Q: The target is a DUF2442 domain-containing protein from Pseudomonadota, possibly a single domain of it.

Target sequence: MKLRQFEQQQNYIFGLTFANGEFIETDLTPLIKDHVNATELASARIDQDWGCLEFKDGAVDIEPDTLYKWAKSHISPPH

Starting nanobody, numbered sequentially along the chain: QVKLEESGGGLVQAGGSLRLSCAASGRTSILLKMGWFRQTPGKERELVAAIYLETGYTHYADSVKGRFTISRDNAKSTVYLQMNSLKPEDTAVYYCAARHRETGEDYWGPGTQVTVSS

The predicted pose of the binder on its target:
């Protein structure tokens, strides 16, 4: 599954839109907190070739399949 | 500062195997990860496999899982793609790629043709 776009909702809560049209809000804290602090979250981007969600100019990334499986299992409610 | 050069492409019958190599030269200590992409005419380039050079962590496209294996030889600054159980749908130009650890810049090889005949 590929990631189409993302939006940082609040801190580590991200809204993710996948290539199948699904929009899922999820908490990324367990995946990246040890490597990405709160101010570094603003560096988030989607890599156009590798397809990962990445932070810190590519030093930290999440594979799109891992991200989709996580999102489907950890849907975050609206605040 | 980094140059990538693929080898090992060619013509193979369906069900056969082929091993691609990608040698990196120059400042290879700055690389975060390396991988293989493929492209057929009229389609977008797709990621096939990636390997993180310090940890050895690997990622595969769903279409190649269980058939392809990416590996590394850090002493030679080389990554390999072992392609088994090849299908005609695997026919493409295969590109090696690498990512700069600090800047996120990507380096690309010139590509090698893989043709799988039925």

A: All structures and outcomes here are computed predictions, not measurements.

Q: Trial 1 makes L32I, K33E and A97G in the nanobody. What do the original residues touch?

A: L32 grazes target G58, K33 and A97 rest against target W50, and K33 forms a salt bridge with target D61. The variant is disfavored by the calculation and has no reliable pose. Reversing a charge beside D61 is a plausible cause, though the edits cannot be separated. The starting sequence remains the working design.

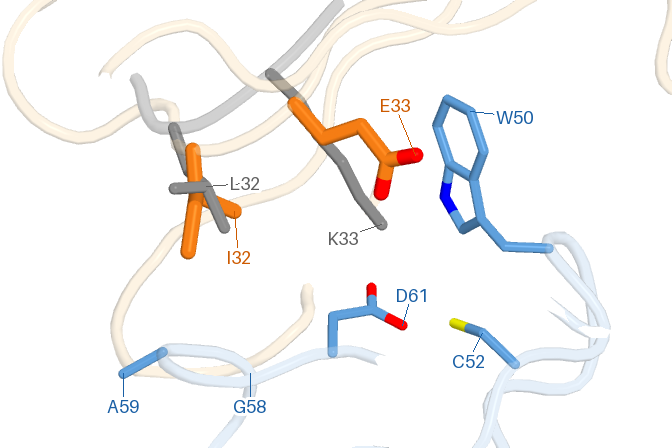
K33E and L32I near target W50, G58 and D61, with old side chains gray, new ones orange and target residues blue. Each close-up shows one of several predicted models, with close polar atoms joined by dashes; the description keeps to bonds found in a majority of the models.

Q: Trial 2 tries L32K alone. What happens to that light contact in CDR1?

A: The variant comes out ahead in the prediction and becomes the working design. K32 hydrogen-bonds to the backbone of target G58 and A59 and forms a salt bridge with target D61, as does binder R99. Lysine's long, charged side chain probably satisfies polar groups that leucine cannot.

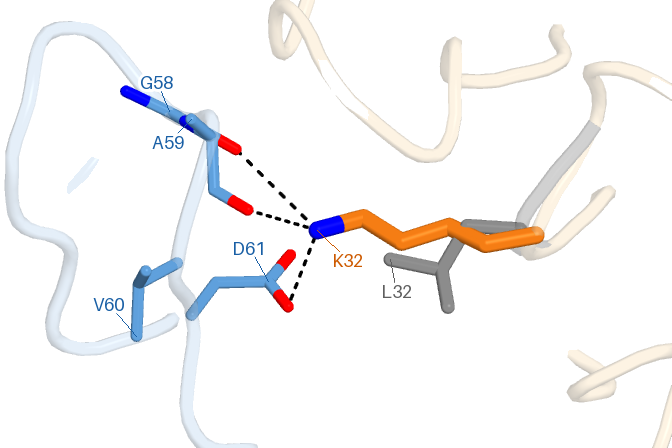
L32K near target G58, A59 and D61, with the old binder laid onto the new pose.

Q: What about M34T with R99H in trial 3?

A: M34 only brushes target W50, while R99 in CDR3 lies against it and pairs with target D47, E54 and D61. This is a poorer predicted binder, with no dependable placement, and is dropped. Histidine is shorter and mostly uncharged, so it may serve those acids badly, though M34T could contribute.

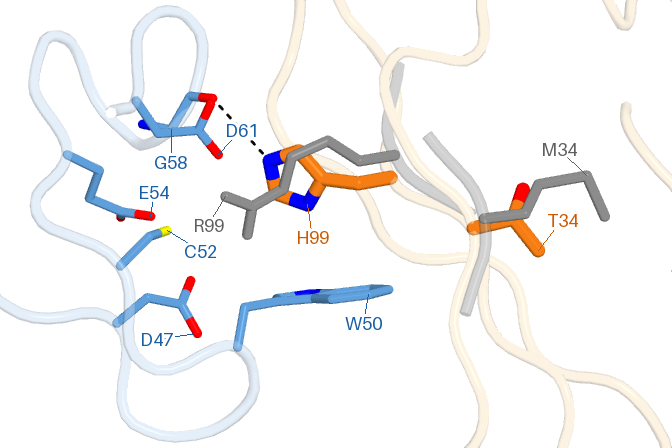
R99H and M34T near target D47, W50, E54 and D61.

Q: Trial 4 combines K33R, A50W and H59N. What is being replaced?

A: Binder K33 and A50 both touch target W50, K33 pairs with target D61 and E63, and H59 hydrogen-bonds to target D65. The combination comes out far behind in the prediction and is discarded. No trustworthy pose emerges. Larger side chains might crowd the target's tryptophan, but no edit is isolated.

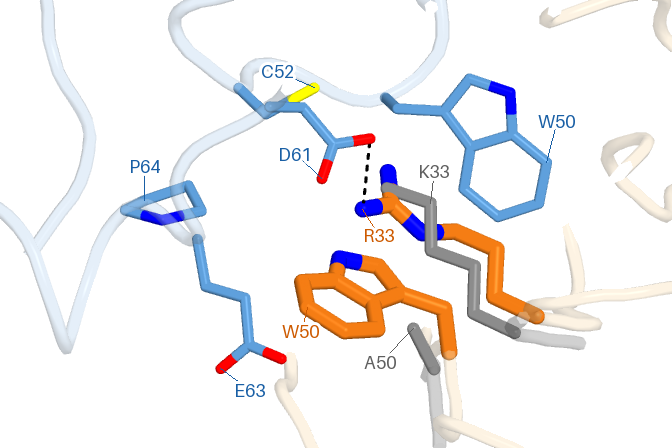
K33R and A50W near target W50, D61 and E63.

Q: Trial 5 is Y52R, in CDR2. How does it fare?

A: The tyrosine hydrogen-bonds to target D61 and E63 and leans on E63. Its replacement is favored by the calculation and joins the working design. R52 keeps the E63 contact and forms salt bridges with both acids, so the added charge probably helps at this stage.

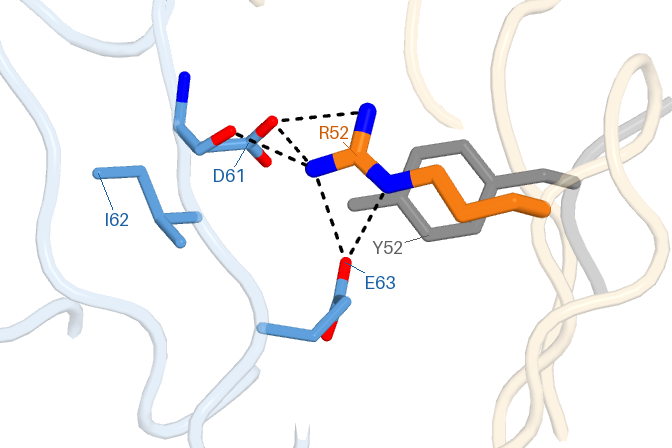
Y52R beside target D61 and E63.

Q: Trial 6 changes CDR3 with R99I and D106N. What do those residues do?

A: R99 pairs with target D47, E54 and D61. D106 hydrogen-bonds to target W50 but sits near the like charges of target D47 and D49. The variant is a far poorer predicted binder, without a credible pose, and is set aside. Any relief of repulsion may be outweighed by losing the arginine's salt bridges.

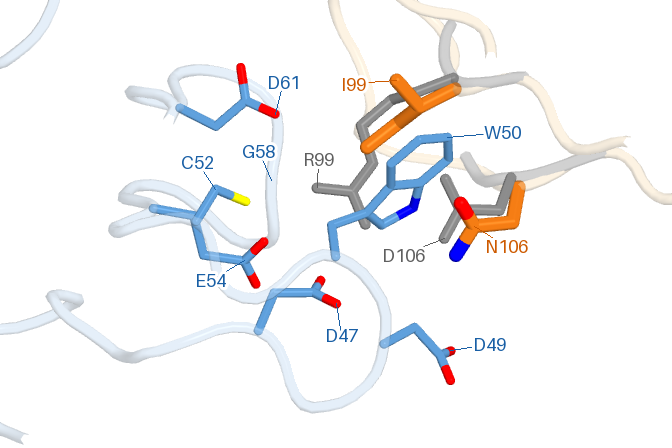
R99I and D106N near target D47, D49, W50 and E54, with the variant laid onto the earlier design's pose.

Q: And G35D with R99S in trial 7?

A: G35 just reaches target W50, and R99 has those same acidic partners. The pair is strongly disfavored by the calculation, yields no settled pose and is not kept. Serine removes a positive charge while aspartate adds a negative one near the tryptophan; either could hurt on this acidic surface.

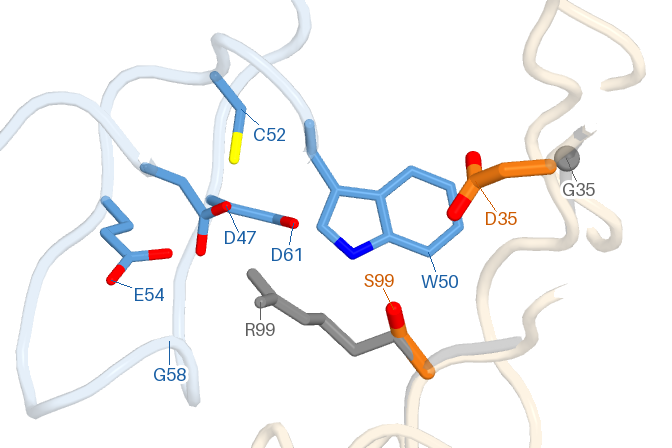
R99S and G35D near target D47, W50 and E54, with the variant laid onto the earlier design's pose.

Q: Trial 8 makes A50R and H59N. What follows in CDR2?

A: Beforehand, A50 touches target W50 and H59 hydrogen-bonds to target D65. The result is a better predicted binder, and both edits enter the working design. R50 still lies against the tryptophan and adds salt bridges to target E63 and D65, while N59 keeps the hydrogen bond. The new contacts point to the arginine, although this trial does not separate the edits.

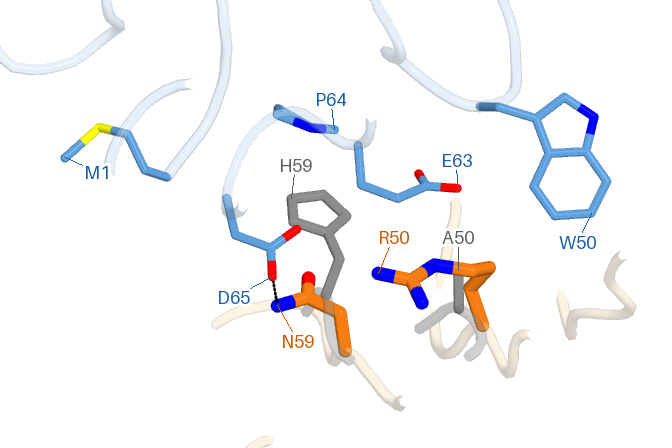
A50R and H59N near target W50, E63 and D65.

Q: Trial 9 is H100N. Does that CDR3 residue reach the target?

A: H100 has no persistent contact. The variant comes out about level in the prediction, so the working design stays. N100 makes no lasting contact either, which probably explains the indifference.

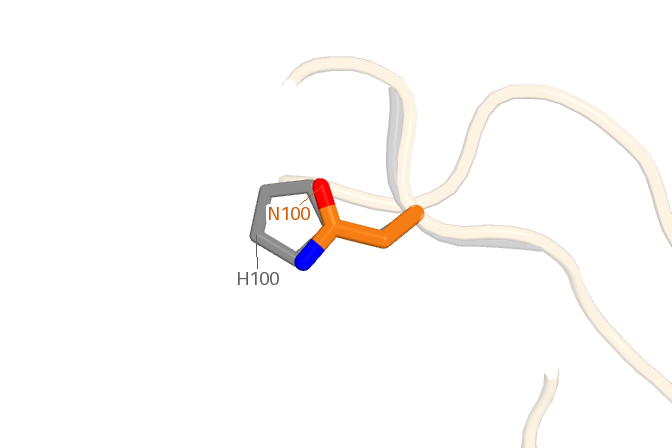
H100N, with no target residue close enough to be drawn.

Q: What does T103I do in trial 10?

A: T103, in CDR3, skims the target loop from K56 to A59. The edit is heavily disfavored by the calculation and is not adopted. I103 still skims the loop, and binder G104 gains a backbone hydrogen bond with target D57. However, K32 loses its bond to target A59, R99 its bridge to target D61, and W108 its contact with target D49. The larger, nonpolar side chain may shift how the nanobody sits.

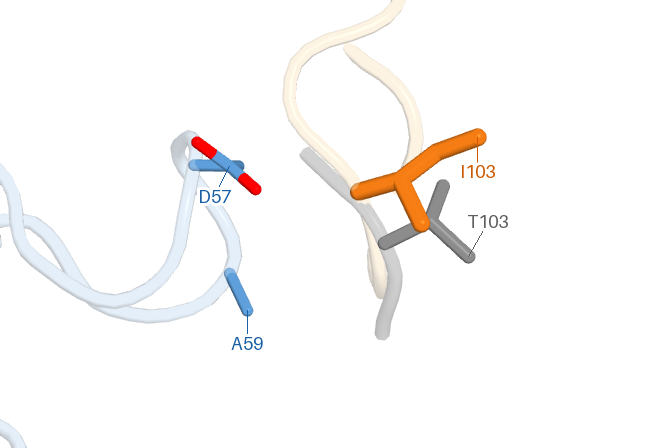
T103I beside target D57 and A59.

Q: Trial 11 brings R50A, R52W and N59H. What is there beforehand?

A: R50 pairs with target E63 and D65, R52 with target D61 and E63, and N59 hydrogen-bonds to target D65. The variant falls far behind in the prediction and is dropped. Binder W52 hydrogen-bonds to D61, H59 to D65, and both touch target P64. Yet the arginines' salt bridges vanish, as do those from K33 to E63 and R99 to D61. The new neutral contacts apparently cannot compensate.

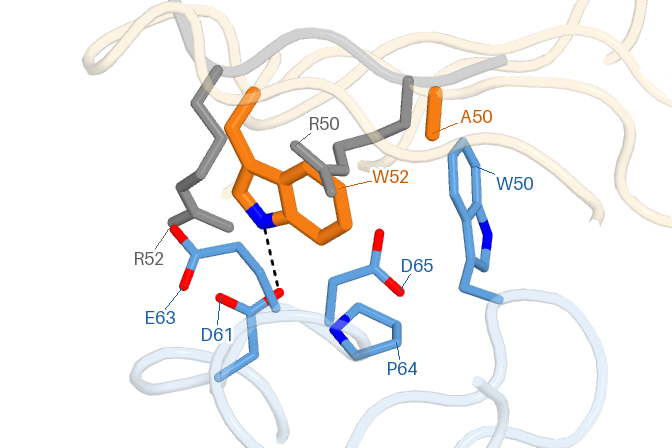
R52W and R50A near target W50, D61, E63 and D65.

Q: Trial 12 makes R50Y on its own. What is the result?

A: R50 lies against target W50 and E63 and pairs with E63 and D65. Tyrosine gives a much poorer predicted binder, so arginine stays. Y50 still touches W50 and E63 but forms no salt bridges; K33 also loses its bridge to E63, and N59 its bond to D65. This suggests the position needs charge as well as bulk.

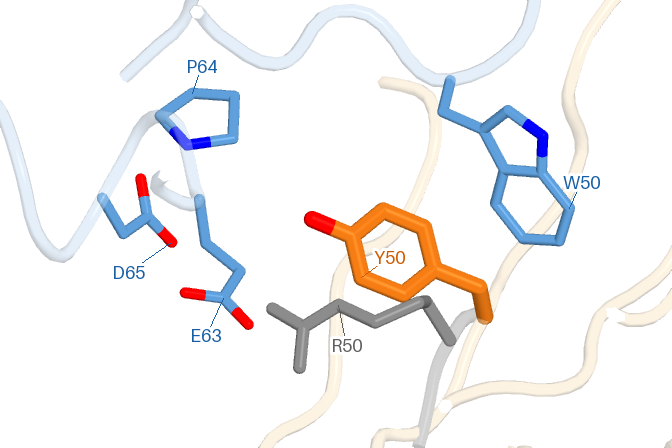
R50Y near target W50, E63 and D65.

Q: In trial 13, R50Y comes with K33R and G35Y. What do they replace?

A: All three original residues border target W50, G35 only lightly, and K33 and R50 also pair with nearby target acids. The calculation strongly disfavors the set, which has no reliable pose and is discarded. R50Y is already costly alone, and extra bulk around the tryptophan may compound that.

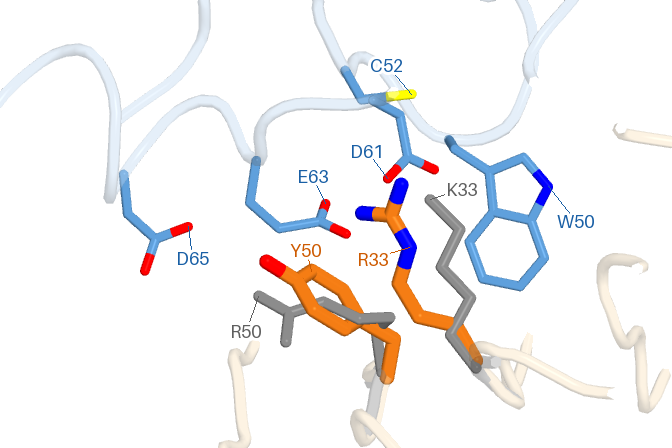
K33R and R50Y near target W50, D61, E63 and D65, with the variant laid onto the earlier design's pose.

Q: How about R50K with Y57V in trial 14?

A: R50 bridges to target E63 and D65, and Y57 rests on D65 and hydrogen-bonds to it. The pair comes out well behind in the prediction and is left out. K50 keeps the E63 bridge and bonds to the backbone of target W50, but neither new residue holds D65. Binder L47 also loses contact with target W50, and R99 with target D61. Lysine may lack arginine's span, though the valine's share is unknown.

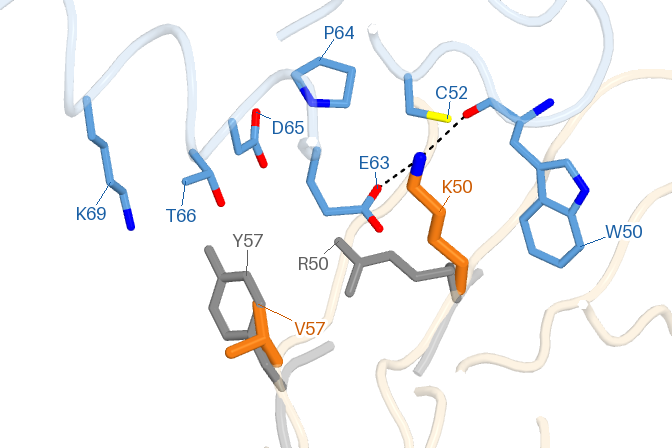
R50K and Y57V near target W50, E63 and D65.

Q: Trial 15 makes E54L, Y57D and H100N in the nanobody. Which of those positions touch the target?

A: Only Y57 does so consistently, at target D65. The variant is favored by the calculation, and all three edits join the working design. None of the new residues makes a lasting contact, so the contacts do not explain the gain. H100N alone is neutral, which hints at the CDR2 edits without distinguishing them.

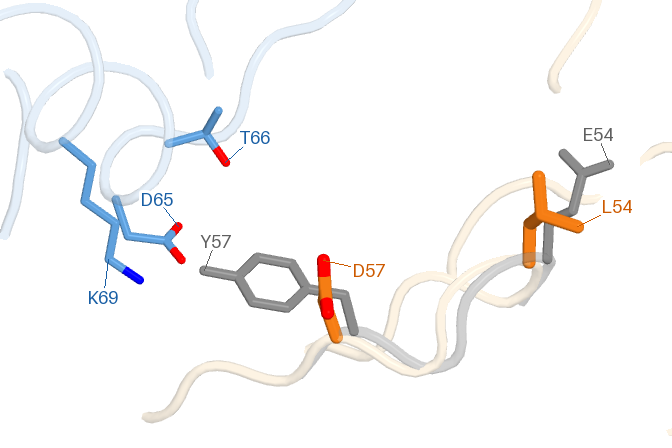
Y57D and E54L, with target D65, T66 and K69.

Q: Trial 16 tries K32Q. How does that compare?

A: K32 bonds to the backbone of target G58 and A59 and pairs with target D61. Glutamine makes a far poorer predicted binder, so lysine is retained. Q32 merely grazes those residues. Polarity alone seems insufficient without lysine's charge and reach.

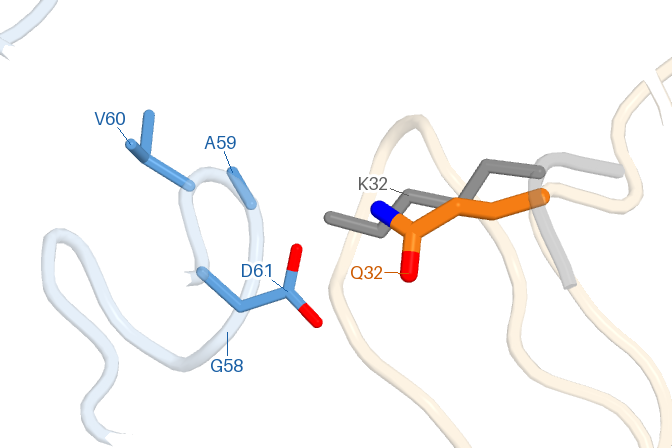
K32Q beside target G58, A59 and D61.

Q: What about R52I in trial 17?

A: R52 forms salt bridges with target D61 and E63. The calculation rates the variant about the same, and the working design keeps arginine. I52 touches E63, but the bridges disappear, along with K32's hydrogen bonds to the target backbone. The contacts do not fully explain this tolerance; perhaps R50, absent in trial 5, now supplies enough charge nearby.

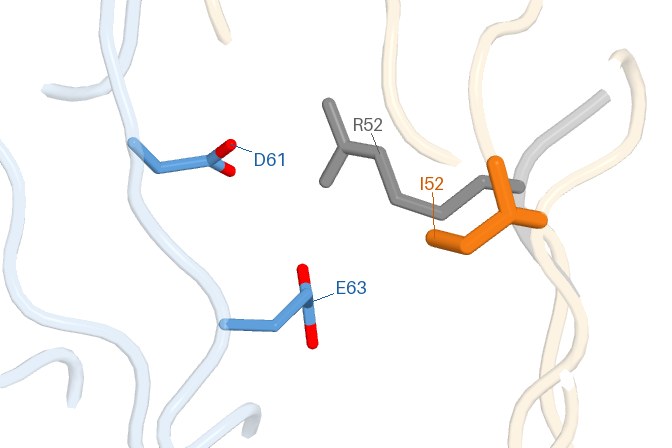
R52I beside target D61 and E63.

Q: Trial 18 pairs K32N with A97I. What happens?

A: K32 holds target G58, A59 and D61, and A97 sits against target W50. The variant is strongly disfavored by the calculation, lacks a dependable pose and is not kept. Asparagine probably shares glutamine's shortcomings, and isoleucine may crowd the tryptophan.

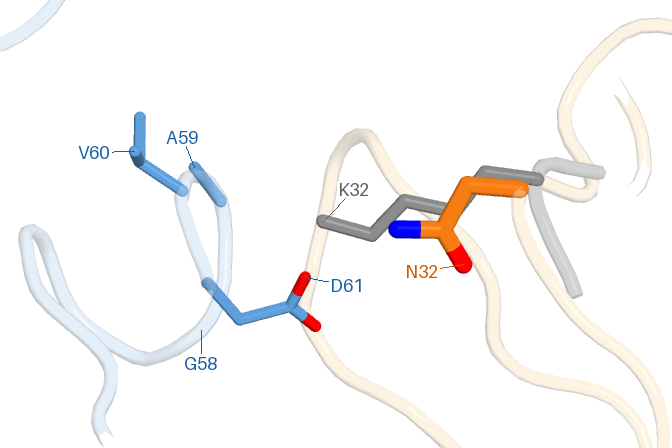
K32N beside target G58, A59 and D61.

Q: Which design is best overall?

A: The one from trial 15, carrying L32K, A50R, Y52R, E54L, Y57D, H59N and H100N. It is a far better predicted binder than the start, with a confidently modelled interface.

Its sequence: QVKLEESGGGLVQAGGSLRLSCAASGRTSILKKMGWFRQTPGKERELVARIRLLTGDTNYADSVKGRFTISRDNAKSTVYLQMNSLKPEDTAVYYCAARNRETGEDYWGPGTQVTVSS

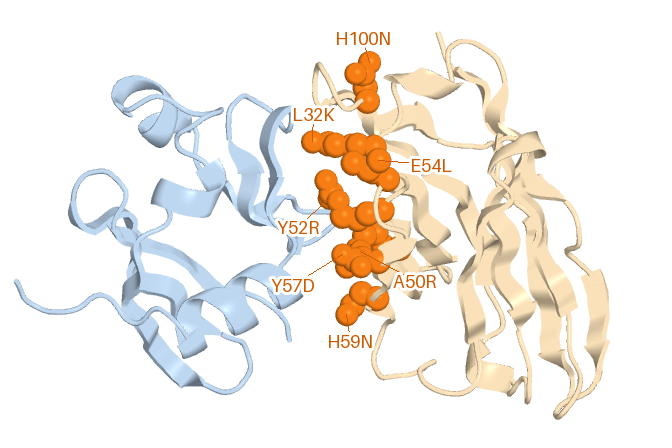
The whole final complex, with the target pale blue, the binder pale orange and side chains that differ from the start as orange spheres.

Q: What does this target want from a binder?

A: The predictions favor long, positive side chains facing the acids around target W50. The clearest cases are binder K32, for target D61 and the G58–A59 backbone, and binder R50, for target E63 and D65. Binder K33 pairs with target D61 and E63, and R99 with target D47 and E54; every variant replacing either is disfavored, though always alongside other edits. At binder position 52, arginine is favored over tyrosine, but isoleucine is tolerated in the final design.

Binder F37, L47, A97 and D106 help enclose target W50, while framework R45 and W108 meet target D49. The predictions argue against neutralizing binder positions 32 and 50, against isoleucine at 103 and, less certainly, against negative charge or added bulk at positions 33, 35 and 97 beside the tryptophan.